# Tuning a nanobody against a YaaL family protein

The starting design is a nanobody whose three CDR loops rest on a helical surface of the target, a YaaL family protein from Bacillota.

Target sequence: MVYSQFSLAEDQVVEESPAEDLGTLIEQARQEWLNAKAYFDSVDDPDLVDYAVYSVEAAERKYMYLLKKAKDGLKPAGG

Starting nanobody: QVQLVESGGGVVQPGRSLRLSCAASGSTSDILYMGWYRQAPGKQRELVASIFIPTGNTNYADSVKGRFTISRDNSKNTMYLQMNSLKPEDTAVYYCYAEGLSESPGSGPFLADYWGQGTQVTVSS

Co-folded model of the target and the binder:
Amino acid sequence: MVYSQFSLAEDQVVEESPAEDLGTLIEQARQEWLNAKAYFDSVDDPDLVDYAVYSVEAAERKYMYLLKKAKDGLKPAGG
Amino acid sequence: QVQLVESGGGVVQPGRSLRLSCAASGSTSDILYMGWYRQAPGKQRELVASIFIPTGNTNYADSVKGRFTISRDNSKNTMYLQMNSLKPEDTAVYYCYAEGLSESPGSGPFLADYWGQGTQVTVSS
Repeated sequence: MVYSQFSLAEDQVVEESPAEDLGTLIEQARQEWLNAKAYFDSVDDPDLVDYAVYSVEAAERKYMYLLKKAKDGLKPAGG
Repeated sequence: QVQLVESGGGVVQPGRSLRLSCAASGSTSDILYMGWYRQAPGKQRELVASIFIPTGNTNYADSVKGRFTISRDNSKNTMYLQMNSLKPEDTAVYYCYAEGLSESPGSGPFLADYWGQGTQVTVSS
């Protein structure tokens, strides 16, 4: 599972990161979310189900955050 | 909240073209990602083409690159799949797919996905 490429610094990304554009970050986050869902679909061990659920939630929250940033950028600035 | 209706499927000979349409209605301003999936009998549903609306970035399955083109009409909430040079292996039910960030009253935003009912494309020699 490749999800550690982002810095986990939402509180550290108060400024624009110079690393990658928003579109690339969104695509990566979406793939991480899909991977987490695929893992959840494959797990049937009760001891791993909670891990799988939390993994999906974490990836989903990250993806949703990035989608919200993109959605806000669609609104005209002068509106 | 979002309804998707596909159209344009049919039976065609190899080498011919079809254009699929997907009309979106309802809370369409929430949609940020749209695409086409297909499912042949006995196979898993696979991504054919997608568009990320904020950037316009498109993505295609390798098996359709150069033959299929996804596009969107900005004013109509309608997505299209132009399918050229059709092959028998393109035979499948094609599904319109949309994904977005939706909000409920009294709660925060949530990720929602939507599927159409599918339209059959049959390419037979």

Numbering is sequential along each chain and follows no antibody scheme. The binder's Leu32, Phe52, Leu101 and Leu111 cover a hydrophobic patch that includes target Ile26, Trp33, Tyr63, Met64 and Leu67. Around it, binder Tyr33 and Glu99 hold target Arg30, and binder Asp30 pairs with target Lys71.

All structures and outcomes here come from computer prediction, with nothing measured at the bench. Each step is built on, and compared with, the best design so far, called the template.

## Step 1: p.Tyr33Ser and p.Tyr97Gln

Tyr33 in CDR1 lies against target Arg30 and hydrogen-bonds to it, while Tyr97 in CDR3 only grazes that arginine. The variant underperforms in silico and has no reliable bound position. Losing aromatic support around the arginine may be responsible, though the two changes cannot be separated.

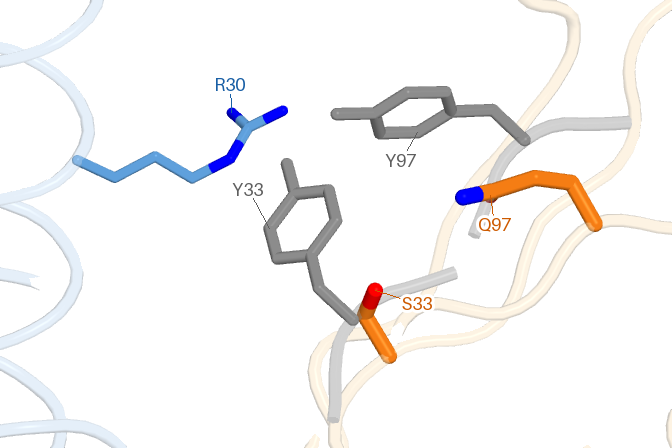
Changes p.Tyr33Ser and p.Tyr97Gln beside target Arg30, with old side chains gray, new ones orange and target residues blue. Only one of the repeated predictions is pictured each time, with dashes for its possible hydrogen bonds; the text counts only contacts that most of the models share.

## Step 2: p.Tyr33Gln

This time Tyr33, the partner of target Arg30, changes alone. Binding is predicted to be weaker, and the docking becomes uncertain. Glutamine can still hydrogen-bond, so polarity alone seems insufficient without tyrosine's shape and reach.

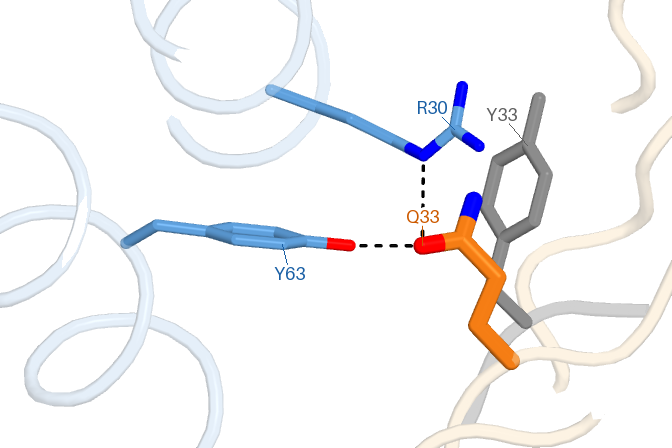
The p.Tyr33Gln change with target Arg30 and Tyr63.

## Step 3: p.Leu101Tyr and p.Pro109Leu

In CDR3, Leu101 nestles against target Met64, Leu67 and Lys68, and Pro109 brushes Met64. Together the changes are expected to hurt, and no dependable pose emerges. Tyrosine may fit the leucine's site poorly, or the loop may miss proline's rigidity.

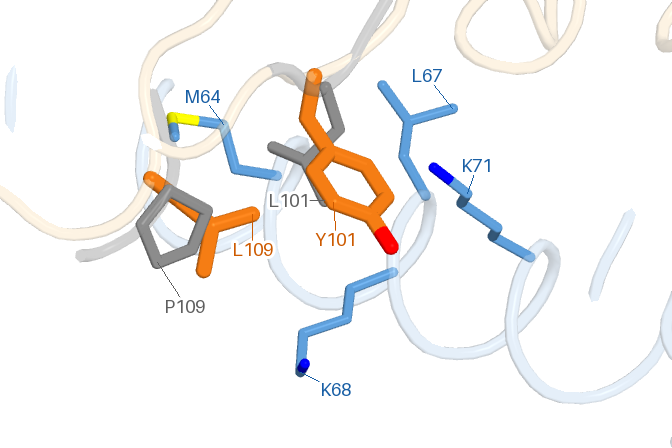
Changes p.Leu101Tyr and p.Pro109Leu near target Met64, Leu67, Lys68 and Lys71.

## Step 4: p.Leu32Trp, p.Tyr33Glu and p.Pro54Leu

Leu32 in CDR1 touches target Leu67 and Lys71, Tyr33 holds target Arg30, and Pro54 in CDR2 meets target Ala70 and Leu74. This combination is predicted to bind more weakly, with no clear placement. Glutamate could in principle pair with the arginine, but the lost ring or the added bulk nearby may outweigh that.

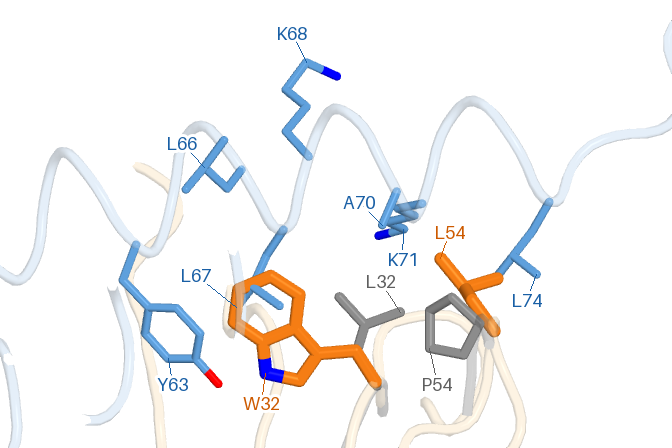
Changes p.Leu32Trp and p.Pro54Leu, overlaid on the template's pose, near target Leu67, Ala70, Lys71 and Leu74.

## Step 5: p.Phe52Tyr, p.Leu101Val and p.Phe110Trp

Phe52 in CDR2 covers target Ile26, Leu67 and Ala70. In CDR3, Leu101 sits on target Met64, Leu67 and Lys68, while Phe110 skims Met64. The trio underperforms in silico and cannot be placed with confidence. A hydroxyl in a nonpolar site and valine's shorter reach are both plausible causes.

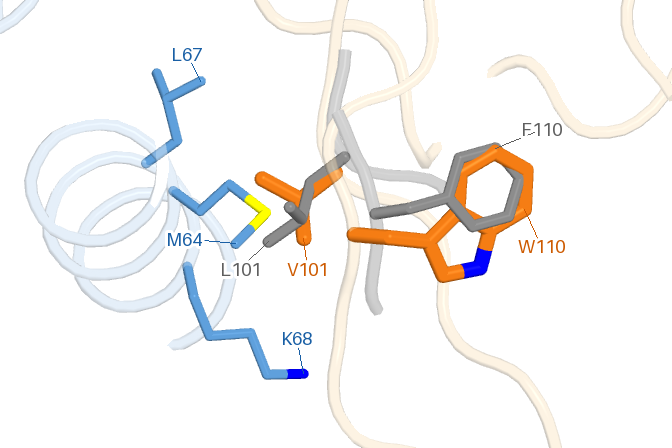
Changes p.Leu101Val and p.Phe110Trp with target Met64, Leu67 and Lys68.

## Step 6: p.Leu32Phe and p.Leu111Phe

Leu32 contacts target Leu67 and Lys71, and Leu111 in CDR3 sits among target Trp33, Glu60, Tyr63 and Met64. Making both aromatic is expected to hurt. The binding mode is unresolved, perhaps because at least one site lacks room for a ring.

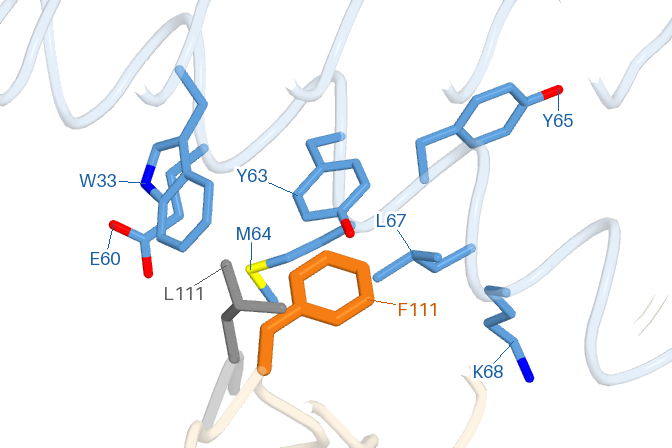
The p.Leu111Phe change, overlaid on the template's pose, among target Trp33, Glu60, Tyr63 and Met64.

## Step 7: p.Leu111Ile

Leu111, surrounded by target Trp33, Glu60, Tyr63 and Met64, becomes its isomer. The variant is predicted to bind more tightly and becomes the template. Ile111 keeps the same neighbors, and binder Thr55 gains a contact with target Ala19. Branching nearer the backbone may improve the fit or steady the loop, but the local contacts do not explain the gain.

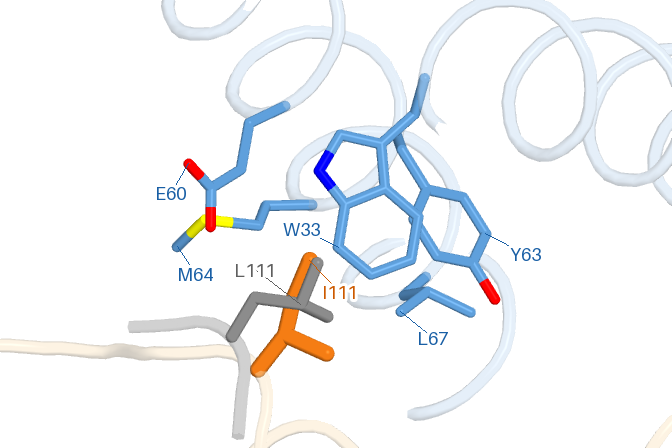
The p.Leu111Ile change among target Trp33, Glu60, Tyr63, Met64 and Leu67.

## Step 8: p.Pro109Leu

In the new template, Pro109 rests against target Met64. Leucine here underperforms in silico. It touches target Lys68 instead, and binder Thr55 loses target Ala19. Proline probably holds CDR3 in a shape that suits the helix.

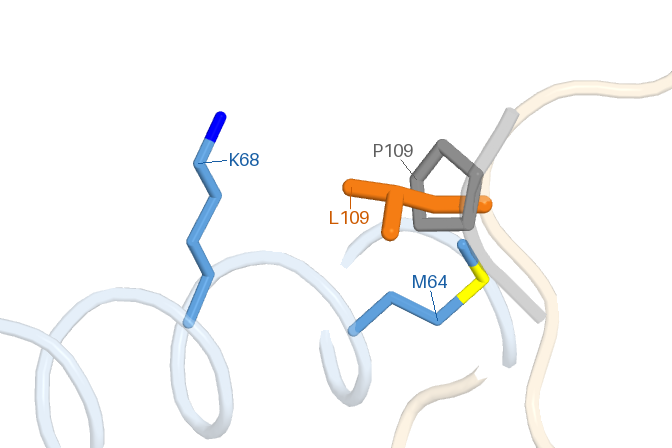
The p.Pro109Leu change with target Met64 and Lys68.

## Step 9: p.Tyr97Asn

Tyr97 makes only glancing contact with target Arg30. With asparagine there, the design is predicted to bind more weakly and lacks a trustworthy pose. So light a contact does not explain this; the ring may instead support the base of CDR3.

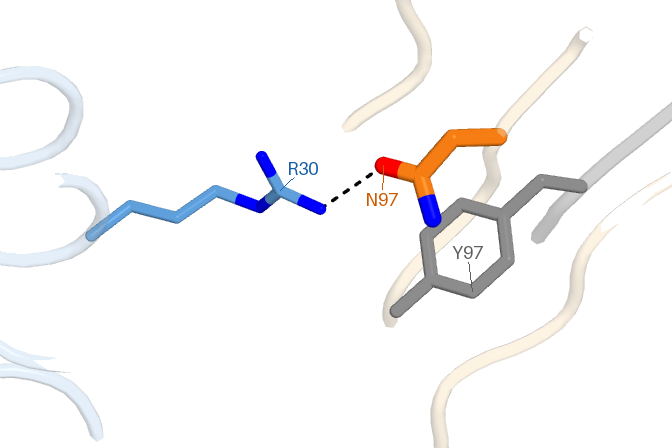
The p.Tyr97Asn change beside target Arg30.

## Step 10: p.Leu101Tyr and p.Phe110Leu

Leu101 lies on target Met64, Leu67 and Lys68, with a backbone hydrogen bond to Lys71. Binder Phe110 grazes target Met64. The pair of changes is expected to hurt.

Tyr101 contacts target Leu67, Lys68 and Lys71 but leaves Met64, while Leu110 stays marginal. Binder Tyr33 loses its hydrogen bond to target Arg30, and Thr55 its contact with target Ala19. The larger ring may be nudging the whole binder out of place.

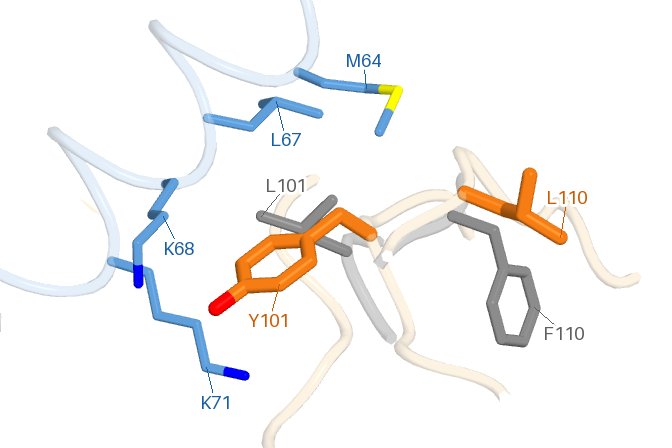
Changes p.Leu101Tyr and p.Phe110Leu near target Met64, Leu67, Lys68 and Lys71.

## Step 11: p.Leu101Ile and p.Gly108Arg

Leu101 again starts on target Met64, Leu67 and Lys68, while Gly108 in CDR3 has no lasting contact. This variant outperforms the template in silico by a wide margin, and both changes carry forward.

Ile101 keeps target Met64 and Lys68. Arg108 forms a salt bridge with target Glu57, despite the nearby positive charge of target Arg61, and binder Glu103 pairs with Lys68. Binder Phe52 trades target Leu67 and Ala70 for Glu27 and Arg30, and binder Asp30 loses its bridge to Lys71. The new charge pairs plausibly drive the gain, but neither change is tested alone.

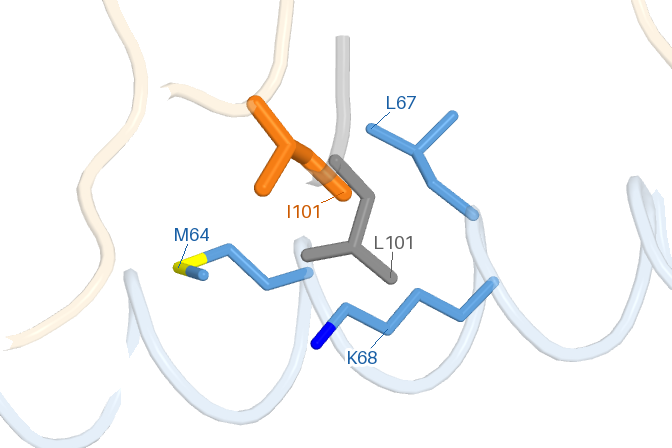
The p.Leu101Ile change with target Met64, Leu67 and Lys68.

## Step 12: p.Phe52Tyr, p.Tyr97Thr and p.Ile101Leu

Phe52 now touches target Ile26, Glu27, Arg30 and Tyr63. Binder Tyr97 brushes Arg30, and Ile101 meets target Met64 and Lys68. Predicted binding is far weaker, and no convincing complex forms. The new hydroxyl, the missing ring at position 97 and the return to leucine could each contribute.

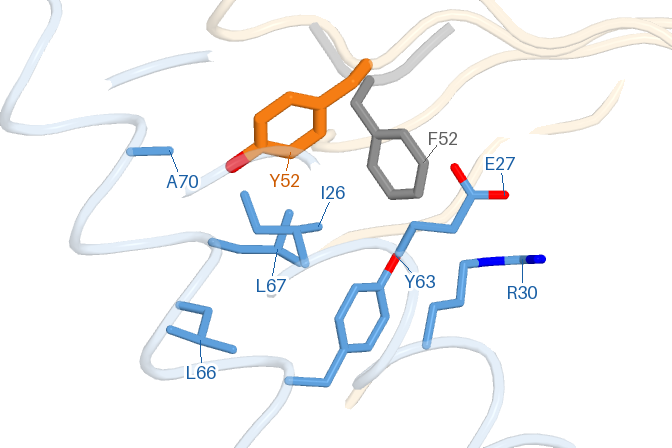
The p.Phe52Tyr change, overlaid on the template's pose, near target Ile26, Glu27, Arg30 and Tyr63.

## Step 13: p.Leu32Arg, p.Tyr33Phe and p.Phe110Tyr

Leu32 leans on target Leu67 and Lys71, Tyr33 hydrogen-bonds to target Arg30, and Phe110 skims target Glu60 and Met64. These changes are expected to hurt badly.

Arg32 retains Leu67 but brings a positive charge close to Lys71. Phe33 still covers Arg30 without the hydrogen bond, and Tyr110 remains peripheral. Packing also shifts elsewhere, although repulsion and the missing hydroxyl look like the main costs.

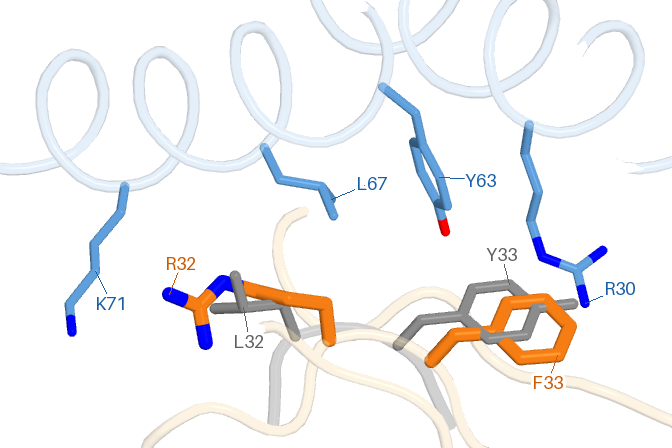
Changes p.Leu32Arg and p.Tyr33Phe with target Arg30, Tyr63, Leu67 and Lys71.

## Step 14: p.Phe52Ile, p.Thr55Ile and p.Asp113Glu

In CDR2, Phe52 contacts target Ile26, Glu27, Arg30 and Tyr63, while Thr55 hardly reaches target Gly23, Ile26 and Ala70. Asp113 in CDR3 has no stable partner on the target. The result is predicted to bind more tightly and takes over as the template.

Ile52 keeps Ile26 and Glu27, and Ile55 settles on Ala70. Glu113 lies against target Trp33 and forms a salt bridge with target Lys37, probably thanks to its extra methylene. Binder Asp30 regains target Lys71, framework Tyr37 hydrogen-bonds to target Arg30, and binder Glu99 gains packing against target Tyr63. The credit belongs to the set as a whole.

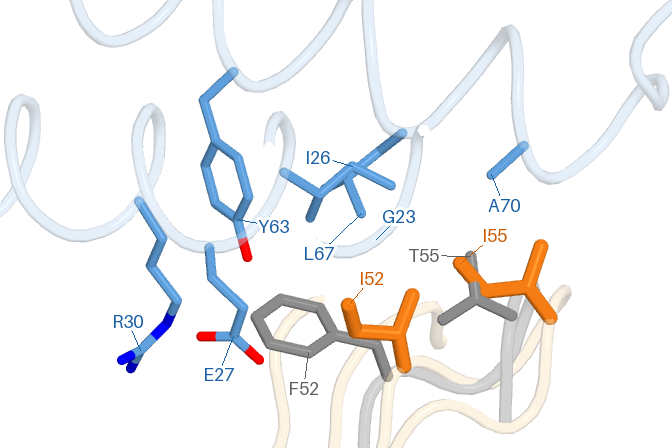
Changes p.Phe52Ile and p.Thr55Ile near target Gly23, Ile26, Glu27, Arg30 and Ala70.

## Step 15: p.Leu32Ile

Leu32 spans target Leu67 and Lys71. Its isomer underperforms in silico. Ile32 keeps only Leu67, and binder Asp30 loses its salt bridge to Lys71, although binder Ser29 gains a backbone hydrogen bond to that lysine. Leucine's shape may help position the lysine for charge pairing.

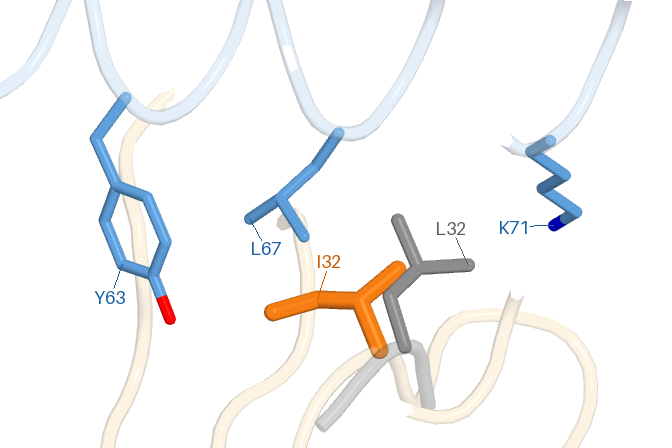
The p.Leu32Ile change with target Tyr63, Leu67 and Lys71.

## Step 16: p.Pro54Met, p.Glu99Val and p.Glu103Phe

Pro54 rests on target Ala70 and Lys71. In CDR3, Glu99 pairs with target Arg30, touches Trp33 and hydrogen-bonds to Tyr63, while Glu103 pairs with target Lys68. The variant is predicted to bind much more weakly.

Met54 keeps proline's partners, but Val99 scarcely meets the target and Phe103 makes no sustained contact. Losing the glutamates' salt bridges likely outweighs the new packing made by binder Ile52, Ile55 and Tyr97.

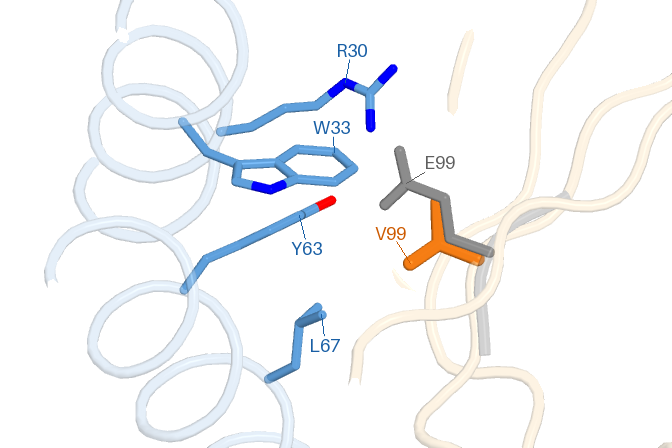
The p.Glu99Val change with target Arg30, Trp33, Tyr63 and Leu67.

## What this target wants from a binder

The best design comes from step 14 and is predicted to bind far more tightly than the start. It carries p.Phe52Ile, p.Thr55Ile, p.Leu101Ile, p.Gly108Arg, p.Leu111Ile and p.Asp113Glu.

Final nanobody: QVQLVESGGGVVQPGRSLRLSCAASGSTSDILYMGWYRQAPGKQRELVASIIIPIGNTNYADSVKGRFTISRDNSKNTMYLQMNSLKPEDTAVYYCYAEGISESPGSRPFIAEYWGQGTQVTVSS

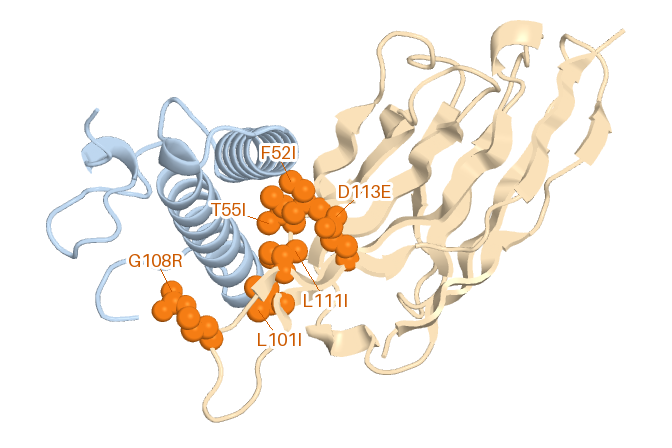
The final complex, with the target pale blue, the binder pale orange and side chains that differ from the start as orange spheres.

The predictions favor aliphatic side chains over the hydrophobic patch: isoleucine at binder positions 52, 55, 101 and 111, leucine at 32 and proline at 109. Exact shape matters, since isoleucine in place of leucine is expected to help at 111 and hurt at 32. Of the retained changes, only p.Leu111Ile is tested alone.

They also favor surrounding target Arg30 with binder Glu99 and the hydrogen-bonding Tyr33, Tyr37 and Tyr97. Complementary charges line the edges, where binder Asp30, Glu103, Arg108 and Glu113 meet target Lys71, Lys68, Glu57 and Lys37, respectively.

The predictions argue against small polar replacements for binder Tyr33 or Tyr97. On the less direct evidence of combined changes, they also disfavor aromatic rings at 32, 101 and 111, tyrosine at 52, a positive charge at 32, and removing the glutamates at 99 and 103.